The binder, an antibody Fv, covered a surface of strands and loops on a Patescibacteria protein with an SNase domain and an OB-fold. Acidic side chains and arginines crowded one part of this surface, beside an exposed phenylalanine and a strand leading into a tyrosine-bearing loop.

Target sequence: MPKTKITEVIDGDTIKGPRKTFIRLAGVDAPEMGTKGGAAAKNELKDMVLGKTVSYTEDAISYGRIVGEVKLGSKSVNREMKKFVKKI

Starting design: VH: EVQLVESGGGLVQPGGSLRLSCAASGFTFSDYAMHWVRQAPGKGLEWVASIAPKSGTTSYADSVKGRFTISADTSKNTAYLQMNSLRAEDTAVYYCARARDLYLESLSPPGWFAYWGQGTLVTVSS VL: DIQMTQSPSSLSASVGDRVTITCRASQSSKSPVAWYQQKPGKAPKLLIYSNTTLLSGVPSRFSGSRSGTDFTLTISSLQPEDFATYYCQQGDSLKNLWTFGQGTKVEIK

All structures, and all gains, losses and ties in binding, were computed rather than measured. Numbering is sequential along each chain; H: and L: mark the binder's heavy and light chains, and target residues carry no prefix. Each variant was built on and compared with the baseline, the best design up to that point.

The first variant combined H:L102N, L:S31L and L:T53N. The backbone of H:L102 had hydrogen-bonded to R65, L:S31 had grazed I61, and L:T53 had bonded to the G27 backbone. Predicted affinity fell far below the baseline's. No reliable pose emerged, leaving the cause open.

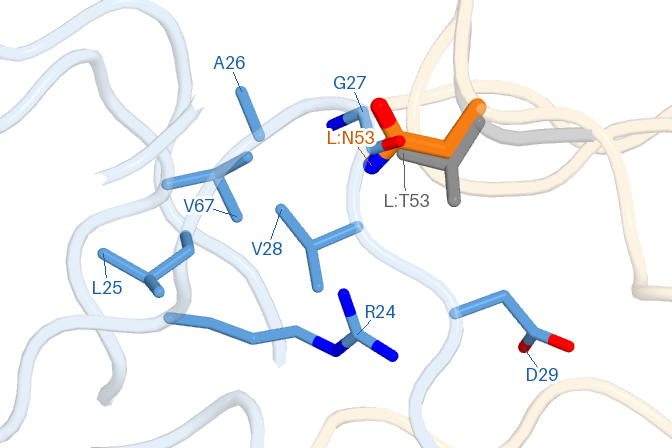
L:T53N overlaid on the baseline pose near G27 and D29, with the old side chain gray, the new one orange and target residues blue. In every panel, a dashed line is a polar contact in that particular model; the text goes by what most predictions agree on, which may be fewer bonds.

H:R100I, H:D101K and H:S106W altered CDR-H3, where H:R100 had formed salt bridges with D13 and D29, H:D101 had paired with R24 and R65, and H:S106 had brushed K20. This variant was modelled to bind far less tightly and could not be placed with confidence. Removing one charge and reversing its neighbor probably spoiled the electrostatic match.

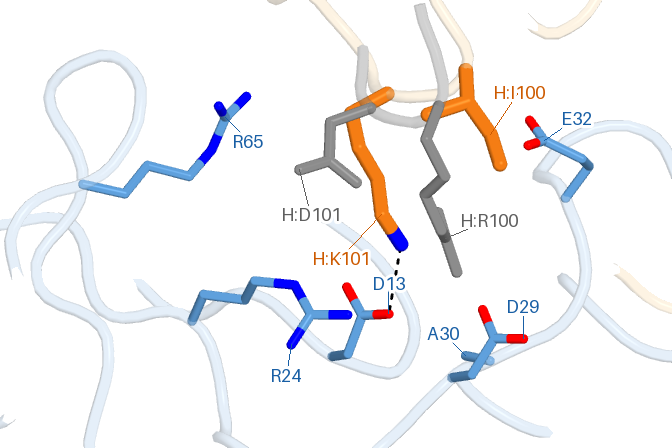
H:D101K and H:R100I among D13, R24, D29 and R65.

H:P110E and L:W98Y replaced two residues resting against Y63. Together they were predicted to hinder binding severely. With no dependable pose, disturbed packing around the tyrosine remained a conjecture.

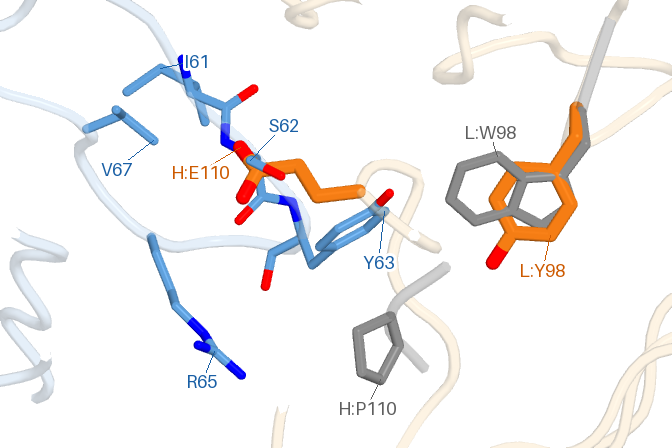
H:P110E and L:W98Y overlaid on the baseline pose around Y63.

H:R100I, H:P110V and L:W98I put branched aliphatic side chains at the same Y63 contacts and at the bridge to D13 and D29. The model suggested greatly impaired recognition. The pose was uncertain, but isoleucine could not have kept the arginine's salt bridges.

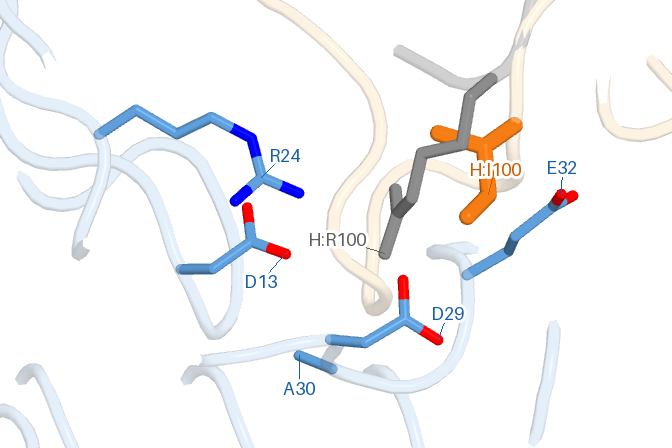
H:R100I overlaid on the baseline pose near D13 and D29.

H:W112Y and L:T53Q changed residues that lay against Y63 and G27, respectively. The pair was predicted to weaken binding. The tyrosine added a hydrogen bond to S62 and the glutamine reached A26, but H:R100 and L:K30 lost their bonds to the backbones of A30 and I61, which may have outweighed those gains.

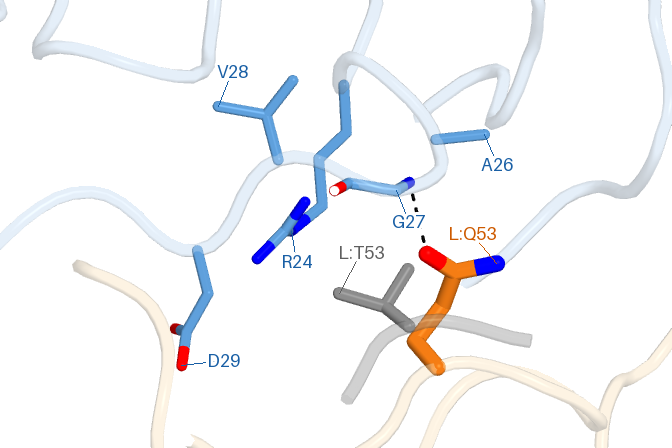
L:T53Q beside A26 and G27.

H:L102M and H:L104K replaced one leucine bonded through its backbone to R65 and another packed against F22 and R65. In the calculations, this variant lost by a wide margin. It had no trustworthy pose; lysine may have been a poor partner for nonpolar F22 and positive R65.

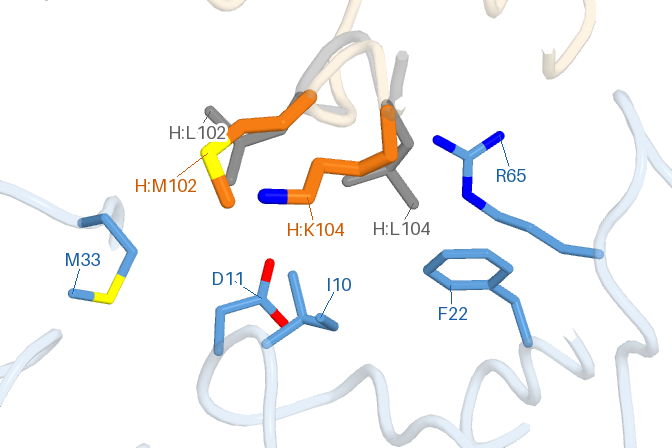
H:L102M and H:L104K near D11, F22 and R65.

H:R100Y, L:S50L and L:L55A changed the arginine bridging D13 and D29, along with marginal contacts to V67 and D29. Computed affinity was much lower, and no pose was convincing. The missing positive charge was again a plausible contributor.

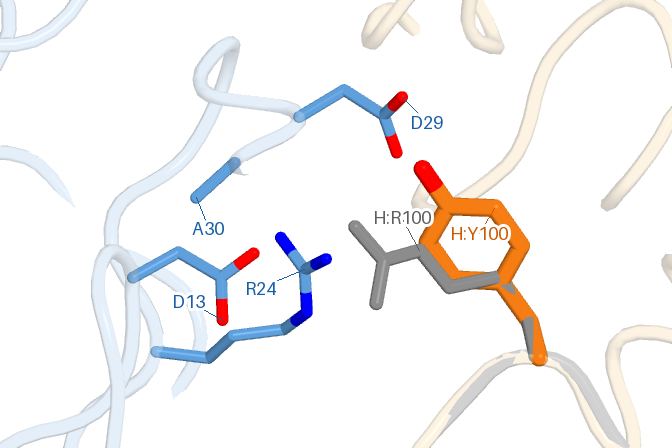
H:R100Y overlaid on the baseline pose near D13 and D29.

H:P110H and L:S93E flanked Y63, which the proline had pressed against and the serine had only skimmed. The variant was expected to bind less tightly than the baseline. Histidine kept the Y63 contact and glutamate bonded to the S62 and Y63 backbones, while H:Y115 lost its packing against E32. These contacts did not readily explain the decline.

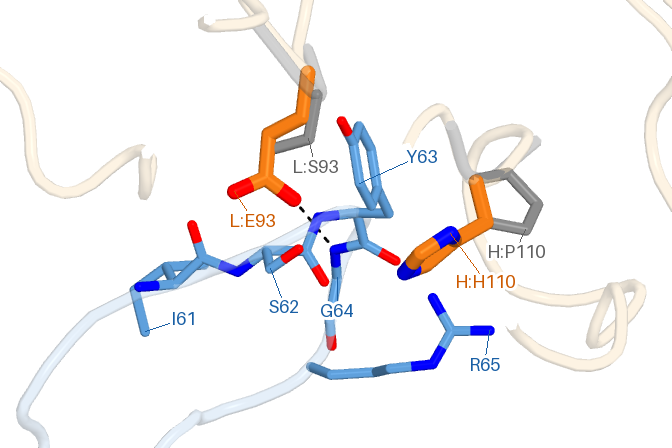
L:S93E and H:P110H around S62 and Y63.

L:K30R and L:P32A lay in CDR-L1, where the lysine had bonded to the E58 and I61 backbones and the proline had covered A60 and S62. They were predicted to help binding greatly, and both entered the baseline. L:R30 kept the main-chain hydrogen bond with I61, and L:A32 formed another. Unlike proline, alanine has an amide hydrogen to donate, which plausibly improved pairing with this strand, although neither substitution was tested alone.

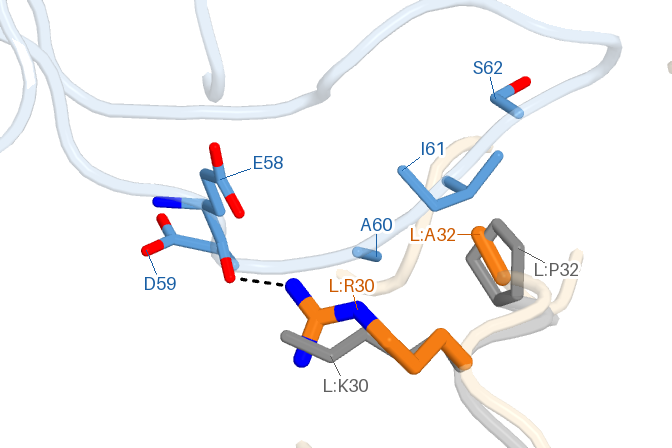
L:K30R and L:P32A along E58, A60, I61 and S62.

H:R98K, H:L104Y and L:Q89D altered, in turn, a salt bridge to E32, packing against I10, F22 and R65, and a faint contact with Y63. Modelling indicated much poorer recognition. Lysine preserved the bridge, but tyrosine lost R65, aspartate made no stable contact, and H:Y115 let go of E32. Several small losses may have added up.

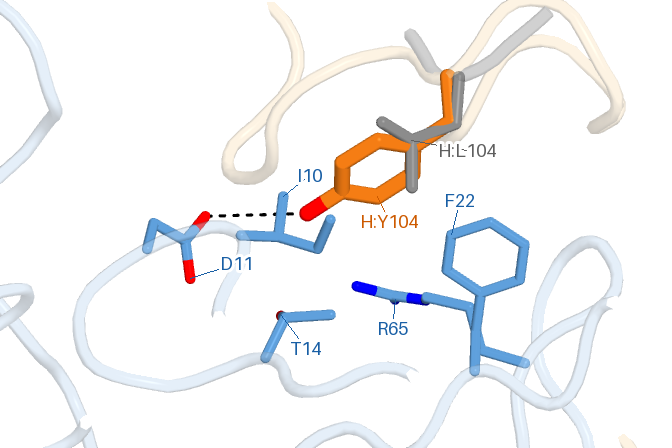
H:L104Y near I10, F22 and R65.

H:Y32F and H:L102E replaced a tyrosine at the fringe of E32 and the leucine whose backbone bonded to R65. They were predicted to weaken binding sharply. No reliable pose resulted, though a new carboxylate near D11 and D13 could have been repelled.

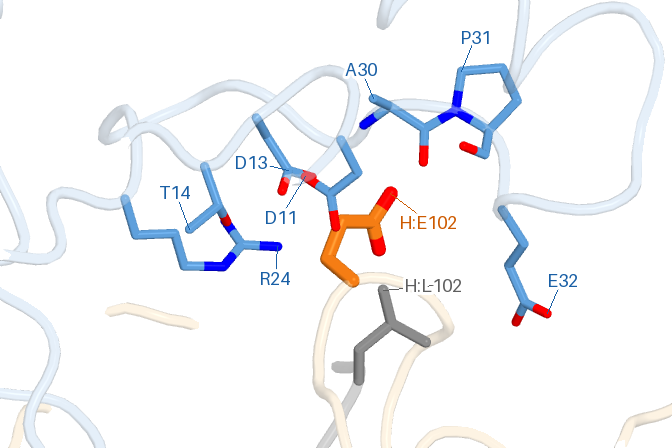
H:L102E overlaid on the baseline pose near D11, D13 and R24.

H:S108G, H:W112P and L:W98M all bordered Y63. The serine had grazed it, both tryptophans had packed against it, and H:W112 had also bonded to S62. The combination was a predicted winner and became the baseline. Methionine maintained the packing, proline scarcely reached Y63, glycine made no lasting contact, and L:A32 settled against S62. Smaller side chains may have eased crowding, but the contacts alone did not account for the gain.

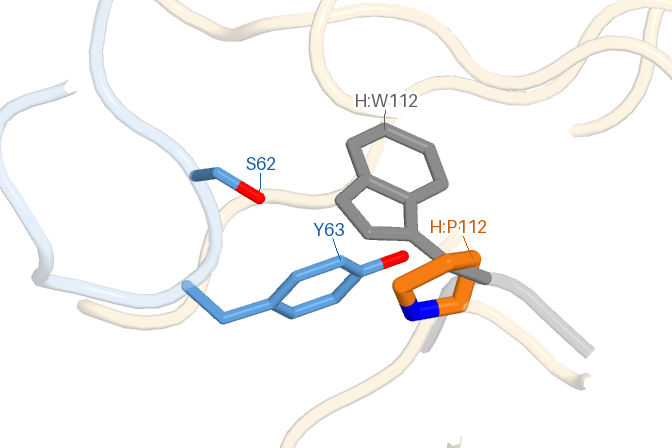
H:W112P beside S62 and Y63.

H:G111L and L:S50R enlarged a glycine just touching Y63 and a serine lying against V67. Modelled affinity dropped steeply. Leucine packed against Y63, and arginine paired with D13 but sat close to the like-charged R24, while H:D101 lost its bridge to R65. The added bulk and charge probably unsettled the existing network.

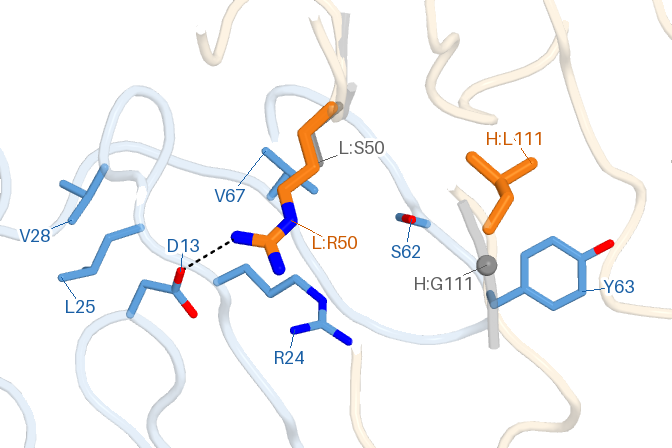
L:S50R and H:G111L with D13, R24, Y63 and V67.

H:Y115R, L:N51Y and L:L55R replaced a hydrogen-bond partner of E32 and residues at the edges of A60 and D29. This variant was computed to bind less tightly. H:R115 formed a salt bridge with E32 and L:Y51 packed against A60, but L:R55 found no firm partner. The loss of L:A32 packing against S62 and of an L:S56 bond to the D29 backbone may have tipped the balance.

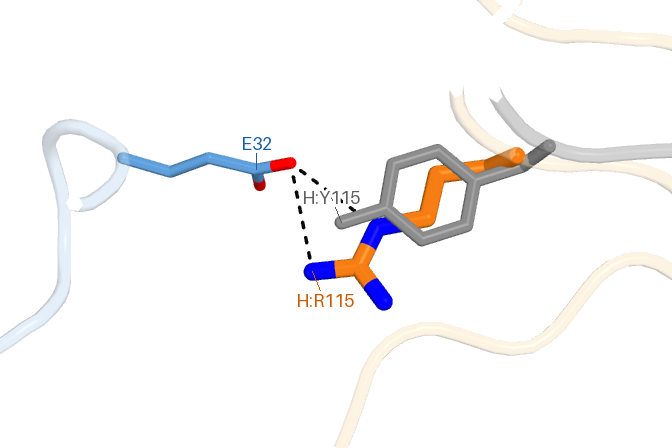
H:Y115R beside E32.

H:P110L and L:M98W changed two Y63 contacts, the latter back to its original tryptophan. They were predicted to hinder binding considerably. Both still met Y63, yet H:L102 and H:L107 lost contacts with R65, suggesting that larger residues had displaced CDR-H3.

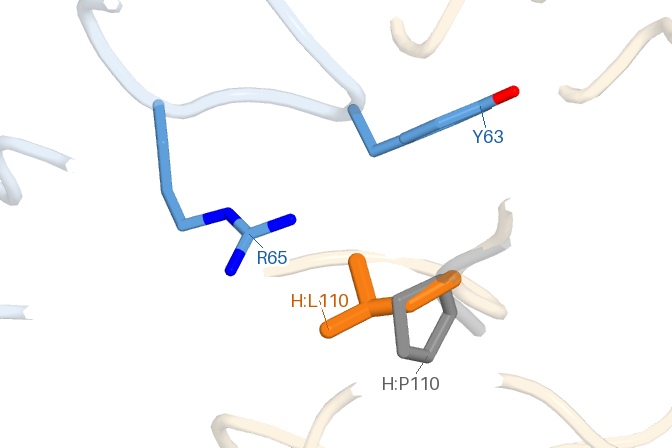
H:P110L with Y63 and R65.

H:S106A, L:S31G and L:S93E replaced serines touching K20, I61 (faintly) and Y63. The model suggested essentially unchanged recognition, and the baseline was retained. Alanine gained F22 and glutamate shifted to I61 and G64, perhaps offsetting hydrogen bonds lost between L:S56 and D29.

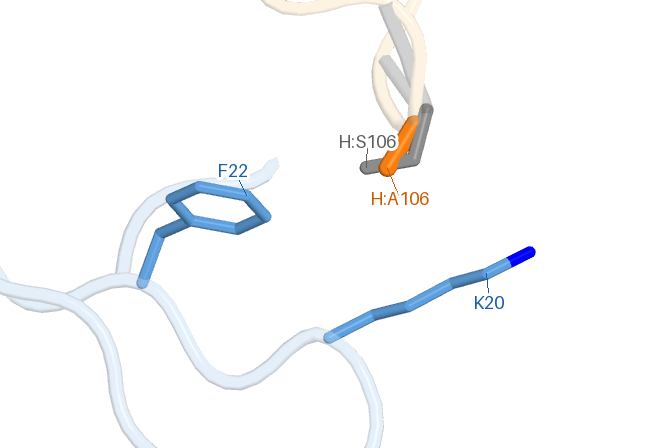
H:S106A near K20 and F22.

H:D101E, H:L104I and L:L55K changed the aspartate bridging R24 and R65, the leucine against I10, F22 and R65, and a leucine brushing D29. The set was predicted to strengthen binding and was carried forward. Glutamate retained only the R24 bridge and lay near acidic D11 and D13, isoleucine retained only F22, and L:S56 lost bonds to D29. Lysine, however, formed a salt bridge with D29, a plausible source of the gain, though its effect was not isolated.

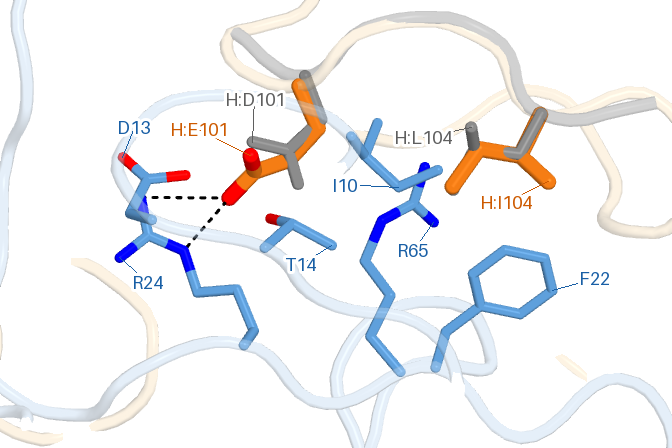
H:D101E and H:L104I near D13, F22, R24 and R65.

H:Y32I, H:G111I and L:S31M altered glancing contacts, the first with E32 and M33 and the others with Y63 and I61. The variant was a heavy predicted loser. H:I32 had no stable contact, L:M31 stayed peripheral, and H:I111 packed against Y63. The contacts explained little, although the loop may have needed glycine's small size or flexibility.

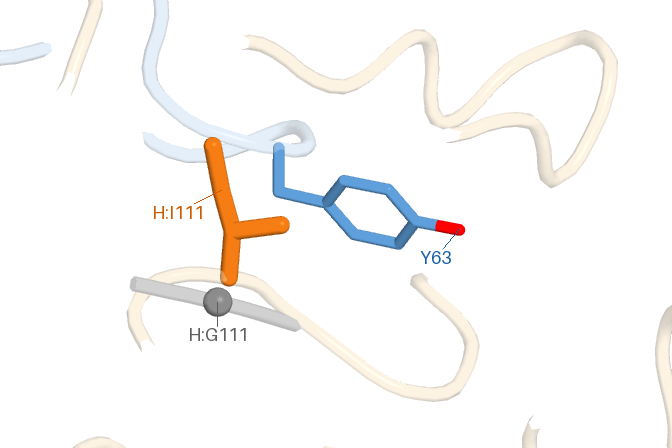
H:G111I beside Y63.

The best design overall carried H:D101E, H:L104I, H:S108G, H:W112P, L:K30R, L:P32A, L:L55K and L:W98M. It was predicted to bind far better than the starting design, through a confidently modelled interface.

Final design: VH: EVQLVESGGGLVQPGGSLRLSCAASGFTFSDYAMHWVRQAPGKGLEWVASIAPKSGTTSYADSVKGRFTISADTSKNTAYLQMNSLRAEDTAVYYCARARELYIESLGPPGPFAYWGQGTLVTVSS VL: DIQMTQSPSSLSASVGDRVTITCRASQSSRSAVAWYQQKPGKAPKLLIYSNTTLKSGVPSRFSGSRSGTDFTLTISSLQPEDFATYYCQQGDSLKNLMTFGQGTKVEIK

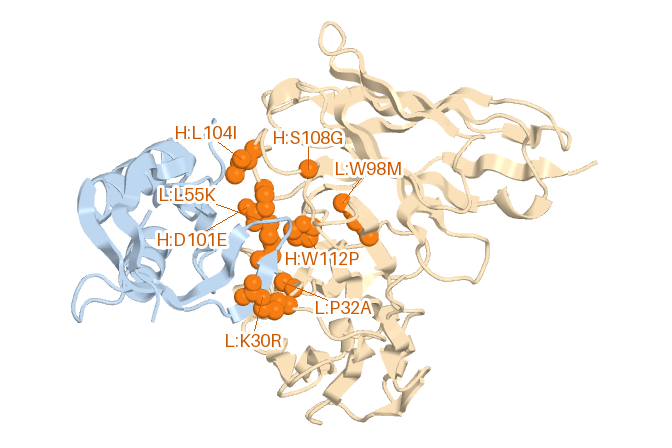
The final complex, with the target pale blue, the binder pale orange and side chains differing from the start as orange spheres.

Because substitutions always came in groups, the preferences of single positions remained inferences. Across the charged patch, the predictions favored complementary partners: H:R100 for D13 and D29, an acid at H:101 for R24, H:R98 and H:Y115 for E32, and L:K55 for D29, supported by hydrogen bonds from L:Y49 and L:T53. Along the strand, they favored main-chain pairing with I61 through L:R30 and L:A32, with the arginine also reaching E58. Aliphatic side chains suited the aromatic residues, with H:I104 and H:L107 against F22, and H:P110 and L:M98 against Y63.

The predictions disfavored variants that replaced H:R100, H:L102 or H:P110, enlarged H:G111 or L:S50, reversed the charge at H:101, or placed lysine or tyrosine at H:104. Extra contacts often came at the expense of existing ones, and around Y63 the favored design was one with less bulk.